# Nanobody design notes: Bacteroidota response regulator

The target is a response regulator from Bacteroidota, possibly one domain of the full protein.

Target sequence: MAVKKIGTEIIKVKTGVEAIEACRNNPDIDLILMDIQMPVMDGYDATRQIRQFNKSVVIIAQTAFALSGEREKAIEVGCNDYISKPILKDKLLELIQKYFNN

Starting nanobody: QVQLVESGGGLVQPGGSLRLSCAASGITGGFGVGGWYRQAPGKQRELVARSIKYRPPYYADSVKGRFTISRDNDKSTVYLQMNSLKPEDTAVYYCNIKTVGTDTIEIEQSWGQGTQVTVSS

Modelled complex:
């Protein structure tokens, strides 16, 4: 993962519980890379719960692209975008720039 | 060298309104994330409102329904409309803008110097 925290609130989480707790404790978090591959339902459930209290944090789902229904589901539950594994630095930077740059 | 200039603060009676503005300069291509924080005496700085492209804004529970964040991307300006002001809203309000670098995944942020809002009868 090529994401790094520099005086900003980017986090990488491995479980939905971790993501929810981070968001409750730190409303300043700007971006979450949500690895929902295992367990997939845990990551989607976490996204729904986060959106109950924080509709603005950027949530990018890390999914297996081969399952096209996963993209639609990620957006439906409240992710801003998605990225297929393996995560390419240039693609991830492009996605983050979409939301943080104009 | 991003610079942020806040304006619009002041003294207002309870129930009054103020509109804060944050003009950004030195940003190539604008910004996608802008927000307002506040710090009352003896308290930690807290996020009040945040605007991000393509999603509804965030509001702290204490200001929902009373404050509205908006932006003018052409002017690189973020606004905070504060209605129904209460003494508890008294604080220094800070603008914050976030961008991402061109070569690395690093979120950079800039802070304004702050503008005082005082709600008192």
């Amino acid at each position: 993962m090529a994401v790094k925290k520099i005086g900003t609130e980017i986090i990488k989480v491995k479980t939905g519980v971790e993501a929810i707790e981070a968001c409750r404790n730190n409303p300043d978090i700007d971006l979450i890379l949500m690895d929902i591959q295992m367990p997939v339902m845990d990551g989607y459930d976490a996204t729904r719960q986060i959106r109950q209290f924080n509709k603005s944090v950027v949530i990018i789902a890390q999914t297996a692209f081969a399952l096209s229904g996963e993209r639609e589901k990620a957006i439906e539950v409240g992710c801003n975008d998605y990225i297929s594994k393996p995560i390419l630095k240039d693609k991830l930077l492009e996605l983050i720039q979409k939301y943080f740059n104009n | 060298q991003v610079q942020l200039v806040e304006s619009g603060g002041g003294l207002v009676q309870p129930g009054g309104s103020l509109r804060l503005s944050c003009a950004a300069s030195g940003i190539t291509g604008g910004f996608g994330v802008g927000g307002w924080y506040r710090q009352a005496p003896g308290k930690q700085r807290e996020l009040v409102a945040r605007s991000i492209k393509y999603r509804p804004p965030y509001y702290a529970d204490s200001v929902k329904g009373r404050f509205t964040i908006s932006r003018d991307n052409d002017k690189s300006t973020v606004y905070l409309q504060m209605n129904s002001l209460k003494p508890e809203d008294t604080a220094v309000y800070y603008c914050n803008i976030k961008t991402v670098g061109t070569d690395t995944i690093e979120i950079e942020q800039s802070w304004g110097q702050g503008t005082q809002v005082t709600v008192s009868s």

Every structure and every binding outcome below is a computer prediction; nothing has been measured. Residues are numbered sequentially along each chain shown, not by an antibody scheme.

## 1. K98R + I107V + Q109E

All three substitutions sit in CDR3 of the starting design, the first incumbent. K98 forms a salt bridge with target D30, I107 packs against target I10 and F100, and Q109 has no steady contact. The combination underperforms the incumbent in silico, so none of it is carried forward. The model gives no reliable placement for the new side chains. Valine is smaller than isoleucine and may fill the space by I10 and F100 less well, but the three effects cannot be separated here.

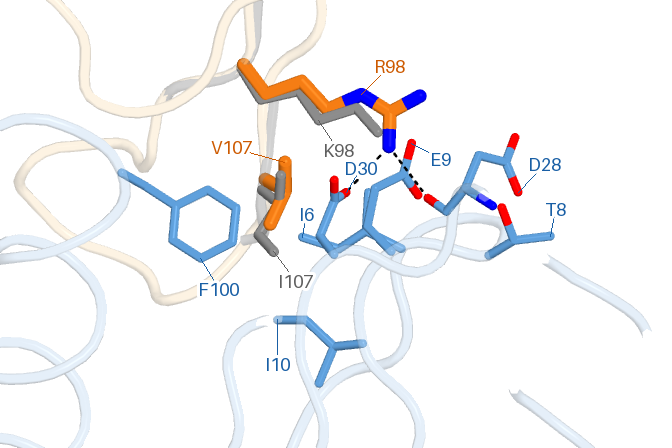
K98R and I107V near target E9, I10, D28, D30 and F100, with the old side chains in gray, the new ones in orange and the target's residues in blue. Each close-up shows one of several predicted models, with close polar atoms joined by dashes; the discussion ignores those that don't recur across predictions.

## 2. F31L + V100I + I107V

F31, in CDR1, makes only slight contact with target F100, N101 and N102. In CDR3, V100 packs on target I96, Q97 and F100 while its backbone hydrogen-bonds to N101, and I107 again lies on I10 and F100. This step is predicted to diminish binding, and the incumbent stays. No dependable pose shows where the new side chains go. All three replacements remain hydrophobic, so a change in size or shape is the likelier problem, though which one matters is unclear.

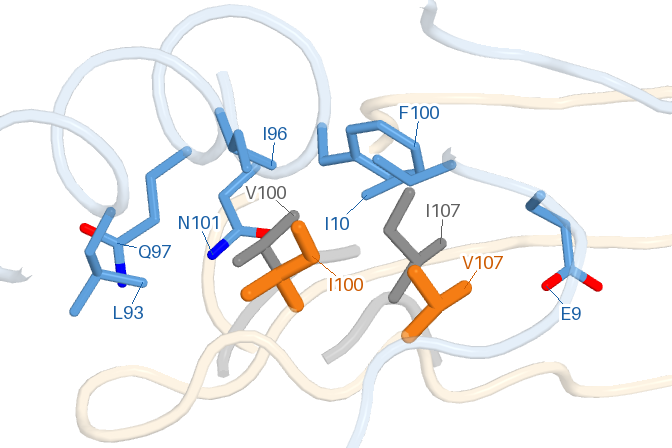
V100I and I107V beside target I10, L93, I96, Q97, F100 and N101.

## 3. Y54L + Y58R + I107V

Two CDR2 tyrosines change along with I107. Y54 packs on target K98 and Y99; Y58 packs on target P27 and N54. Together the substitutions are predicted to be harmful, and the starting design remains the incumbent. The new contacts cannot be read with confidence. Y58R swaps an aromatic ring for a charged chain beside a proline, a plausible loss, but the step does not isolate it.

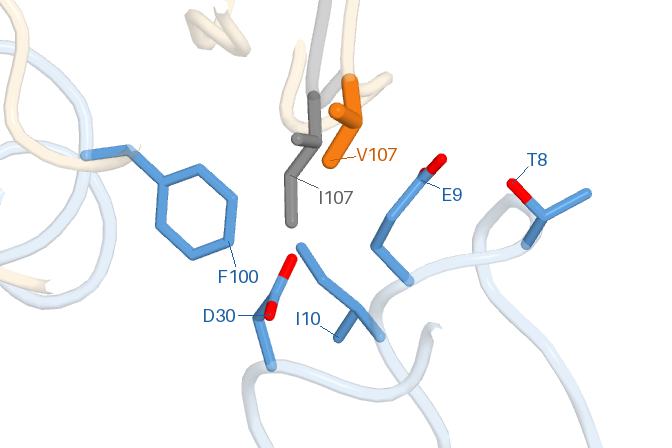
I107V beside target T8, E9, I10, D30 and F100.

## 4. F31W + V100Y + G101D

F31 touches the F100–N102 stretch of the target lightly. V100 packs on I96, Q97 and F100, and its neighbor G101 offers a backbone hydrogen bond to Q97. In silico, the trio underperforms the incumbent, which is kept. Its modelled interface is too uncertain to list new contacts. Larger side chains at all three positions may crowd this part of the target, although no single substitution can be blamed.

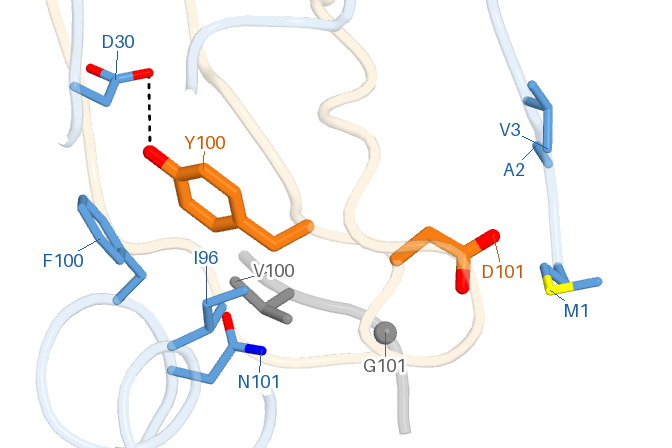
V100Y and G101D with target I96, F100 and N101 among the residues drawn.

## 5. R55Y + P57D + Y58K

This step falls entirely in CDR2. The binder's R55 lies close to target R51, a like charge, yet it also packs on R51 and N80 and its side chain hydrogen-bonds to the backbone of target K55. P57 grazes S56, and Y58 packs on P27 and N54. The set is predicted to be damaging and is not adopted. The new side chains have no trustworthy positions. Y58K gives up an aromatic surface for a charged chain, which may outweigh any relief from removing R55's charge.

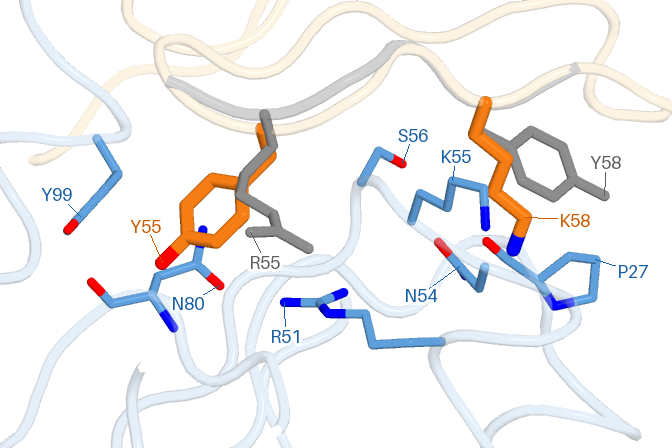
R55Y and Y58K, laid onto the incumbent's pose, near target P27, R51, N54, K55, S56, N80 and Y99.

## 6. G29I + G32V + Y58F

G29 and G32 are CDR1 glycines: the first just reaches target N102, while the second pairs backbone to backbone with F100. Y58, in CDR2, packs on P27 and N54. Binding is predicted to diminish with this combination, and the incumbent is unchanged. The model leaves the new contacts unresolved. Branched side chains in place of two glycines may disturb the close approach to F100, but Y58F changes at the same time.

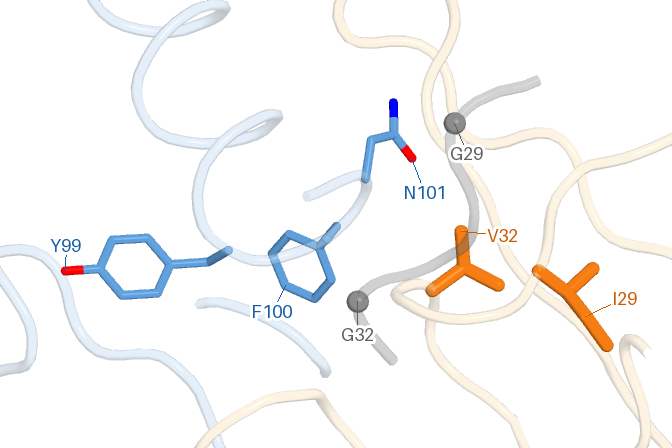
G29I and G32V near target Y99, F100 and N101.

## 7. I107V

Here the CDR3 substitution stands alone. I107 packs on target I10 and F100. On its own, I107V is predicted to be harmful to the starting design, which stays the incumbent. The resulting pose is not confident, so lost contacts cannot be listed. The simplest inference is that the smaller valine covers less of this hydrophobic patch. That may also have weighed on the earlier combinations containing it.

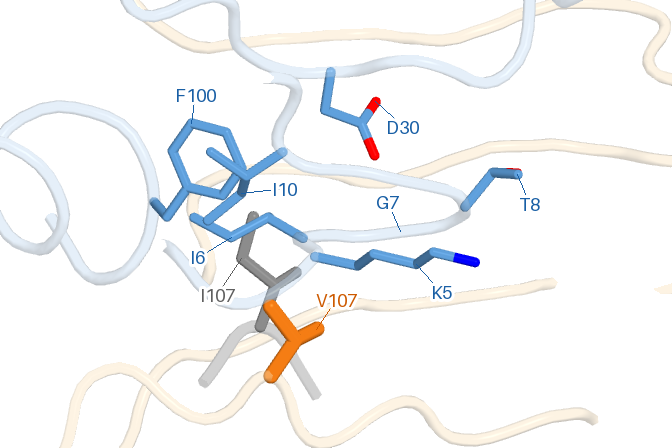
I107V near target I6, T8, I10, D30 and F100.

## 8. K98R

K98 in CDR3 is tested alone, with its packing on target D30 and its salt bridge to the same residue. The substitution is predicted to be tolerated: it ranks about level with the incumbent, which is retained. R98 keeps both interactions with D30 and adds packing on F100, while R50 elsewhere loses its hydrogen bond to S56. Arginine and lysine both carry the positive charge that suits D30, which probably explains the small effect.

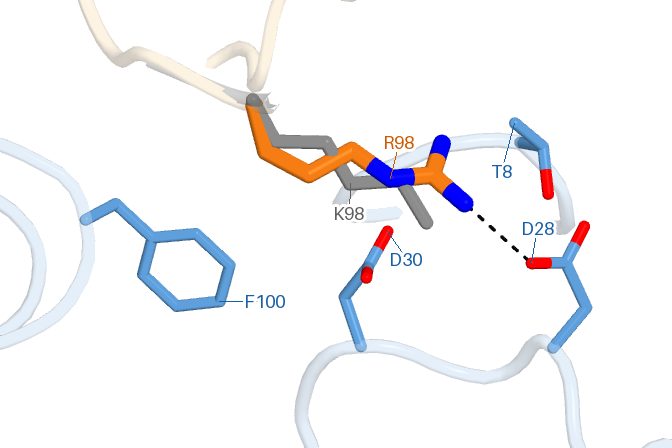
K98R near target T8, D28, D30 and F100.

## 9. R55M

R55 sits in CDR2 with its positive charge near target R51. It also packs on R51 and N80 and hydrogen-bonds to the backbone of target K55. R55M outperforms the incumbent in silico by a wide margin and becomes the new incumbent. M55 packs on S56, V58, N80 and Y99; nearby, I52 gains packing on D30 and Y99 but loses S56, and R50 now packs on D30. Replacing a charge that faces a like charge with a neutral, hydrophobic side chain is the likely benefit.

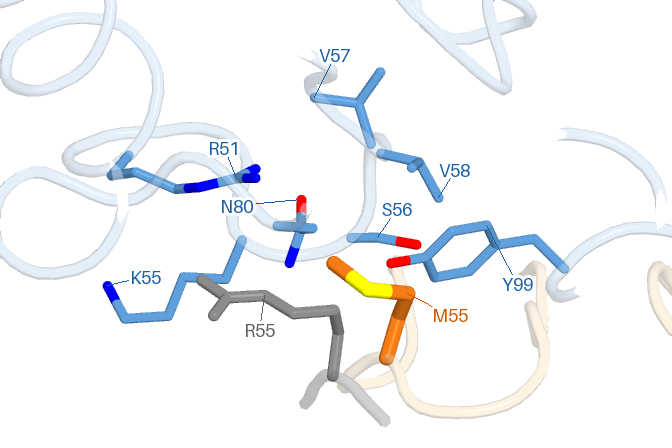
R55M beside target R51, K55, S56, V57, V58, N80 and Y99.

## 10. V100H

In the R55M design, V100 packs on target L93, I96, Q97 and F100, with a backbone hydrogen bond to N101. V100H is predicted to be strongly damaging, so R55M alone stays in place. H100 still packs on I96, Q97 and F100 but loses L93 and the bond to N101. R50 also shifts, gaining contacts with D28 while losing its packing on D30 and its bond to S56. A polar ring is probably a poorer match than valine for this largely hydrophobic surface.

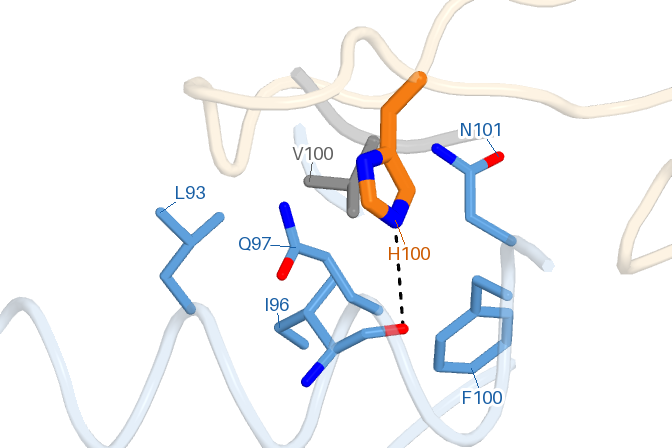
V100H with target L93, I96, Q97, F100 and N101.

## 11. V33R + K98R + I107V

V33, in CDR1, packs on target F100. K98 packs on E9 and F100 and forms a salt bridge with D30, while I107 packs on E9, I10 and F100. As a set, these substitutions are predicted to boost binding over the incumbent, and all three join R55M in the new one. R33 and R98 both form salt bridges with D28 and D30, and R98 also hydrogen-bonds to the backbone of D28. V107 gives up F100, and V100 loses L93. The added positive charge beside two aspartates is the likeliest gain, though V33R is not tested alone.

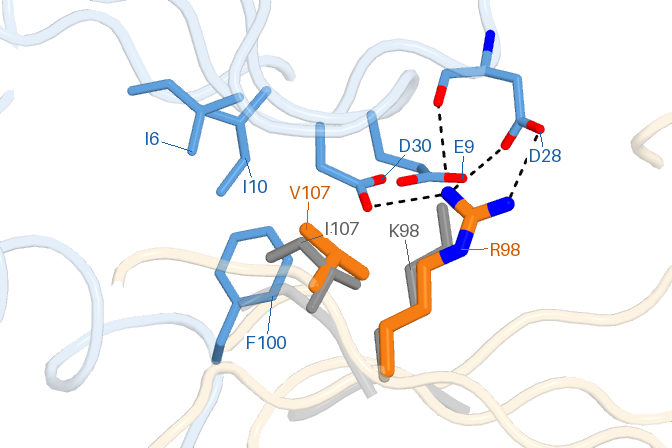
K98R and I107V near target I6, E9, I10, D28, D30 and F100.

## 12. F31N + G32W + D103L

F31 makes light contact with F100, N101 and N102; G32 pairs backbone to backbone with F100; and D103, in CDR3, uses its backbone to hydrogen-bond to target K89. The combination is predicted to diminish binding severely, leaving the incumbent as it was. No reliable new contacts emerge. G32W puts a very large side chain where a glycine lies close to the target, so crowding is a reasonable suspicion, not an isolated cause.

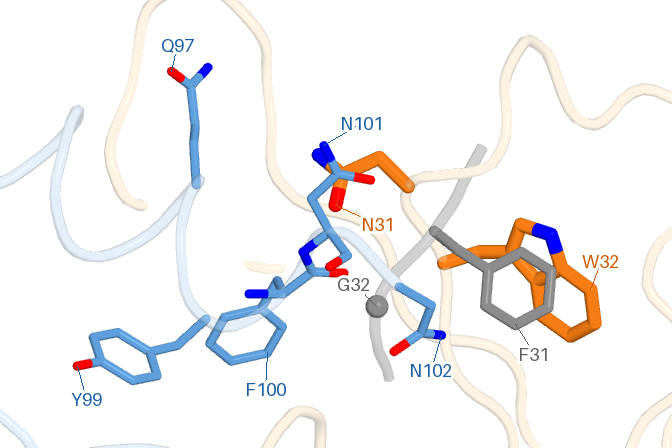
F31N and G32W near target Q97, Y99, F100, N101 and N102.

## 13. Y58I + D103N + V107A

Y58 now packs on P27, D103 keeps its backbone bond to K89, and V107 packs on E9 and I10. Far below the incumbent in silico, this set is rejected. Its pose is too uncertain to trace individual contacts. Y58I and V107A both reduce side-chain size, which may leave the surfaces around P27 and I10 less well covered; D103N adds a further unknown.

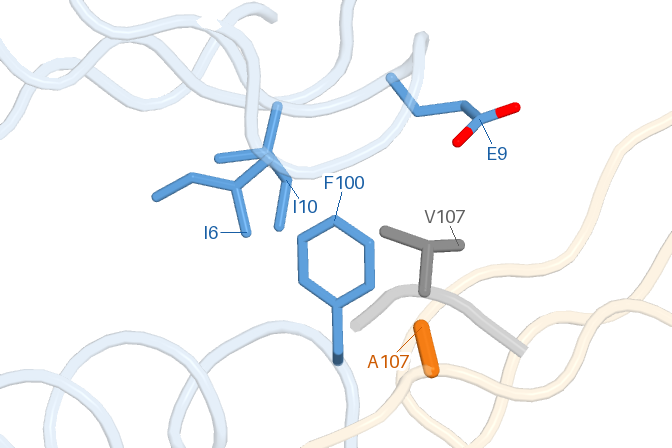
V107A, laid onto the incumbent's pose, near target I6, E9, I10 and F100.

## 14. Y54L

Y54 in CDR2 packs on target K98 and Y99. Changed alone, it is predicted to be harmless, with Y54L ranking about equal to the incumbent; tyrosine is kept. L54 packs on the same two residues. Leucine's hydrophobic side chain seems able to replace the aromatic ring here.

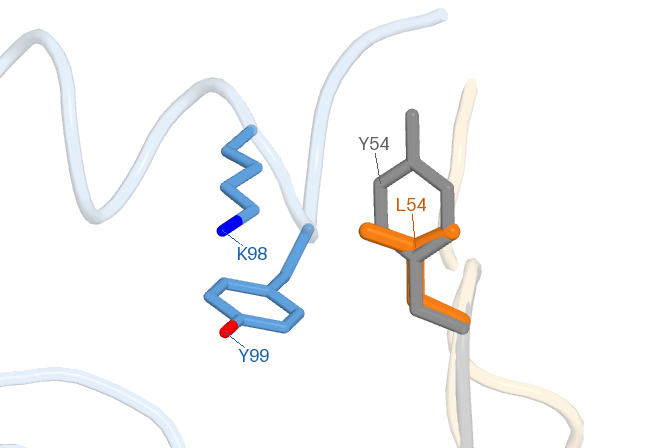
Y54L beside target K98 and Y99.

## 15. G32S + Y54H + T102R

G32 pairs with the backbone of F100, Y54 packs on K98 and Y99, and T102, in CDR3, lightly meets L93 and Q97. The three together are predicted to be highly damaging, and the incumbent holds. S32 keeps the backbone pairing and gains contacts with F100 and N101, and R102 gains a backbone hydrogen bond to Q97. However, H54 retains only a faint contact with N102, and R33 loses its salt bridge with D28. Y54H's lost packing is one plausible cause among several.

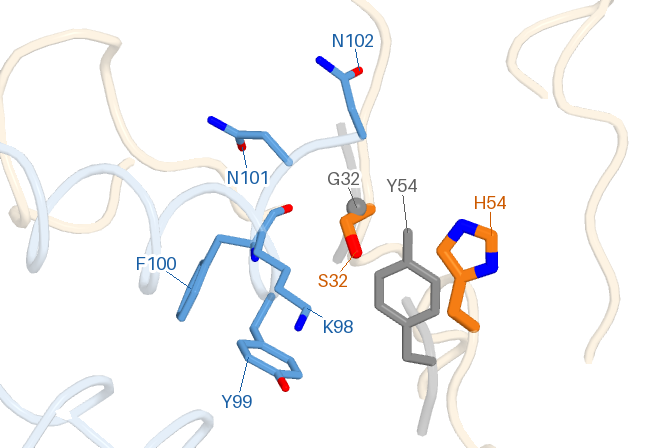
G32S and Y54H near target K98, Y99, F100, N101 and N102.

## 16. R33V + T99R + T104G

R33 forms salt bridges with D28 and D30. T99 and T104, both in CDR3, have only slight contacts, with F100 and N101 and with L93 respectively. This set underperforms the incumbent in silico by a large margin and is discarded. The new side chains cannot be placed confidently. R33V removes a positive charge facing two aspartates, a likely but unisolated loss.

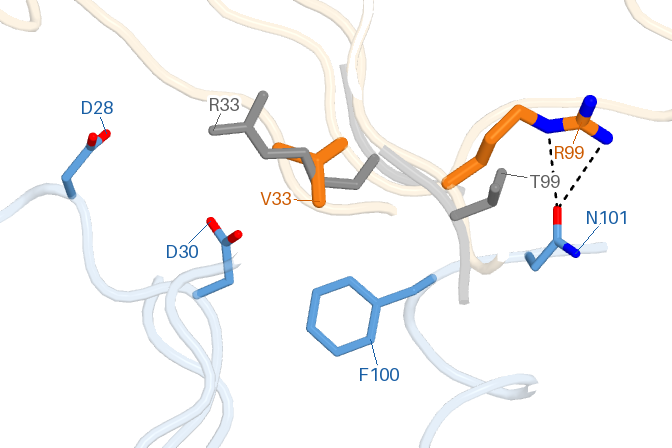
R33V and T99R near target D28, D30, F100 and N101.

## Final design

The overall best is the starting nanobody with V33R + R55M + K98R + I107V. It is predicted to bind far better than the start, with moderate confidence in its modelled interface.

Final nanobody: QVQLVESGGGLVQPGGSLRLSCAASGITGGFGRGGWYRQAPGKQRELVARSIKYMPPYYADSVKGRFTISRDNDKSTVYLQMNSLKPEDTAVYYCNIRTVGTDTIEVEQSWGQGTQVTVSS

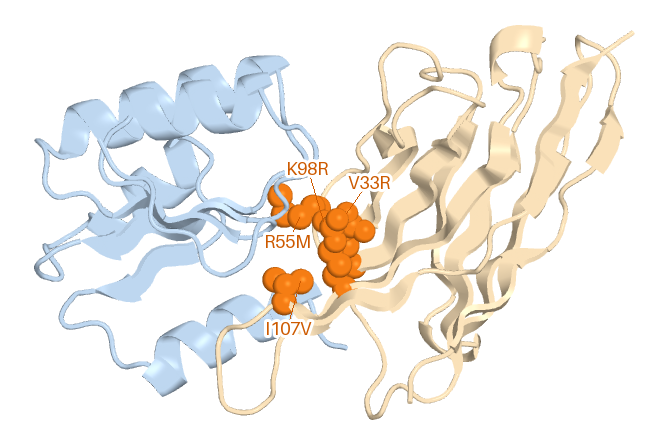
The whole final complex, with the target in pale blue, the nanobody in pale orange and the side chains that differ from the start as orange spheres.

## What this target wants from a binder

The predictions favor positive side chains facing target D28 and D30. Position 98 accepts lysine or arginine, and arginine at 33 appears in the improved set, while a set removing it falls far behind. R50 also bridges to D30 but is never varied.

Near target R51, position 55 favors neutral, hydrophobic methionine over arginine. Tyrosine there remains unresolved, having been tried only in a losing group. Position 54 needs packing on K98 and Y99, which tyrosine or leucine supplies; histidine appears only in a failed set.

Against I96, Q97 and F100, valine at 100 is the safest choice, and histidine is best avoided. Position 107 needs a hydrophobic side chain. Isoleucine beats valine in the starting design, yet valine is part of the final one, where isoleucine has not been compared.

More tentatively, keep G32, Y58, G101 and D103. Every set that changes any of them loses, but none of these positions is tested alone.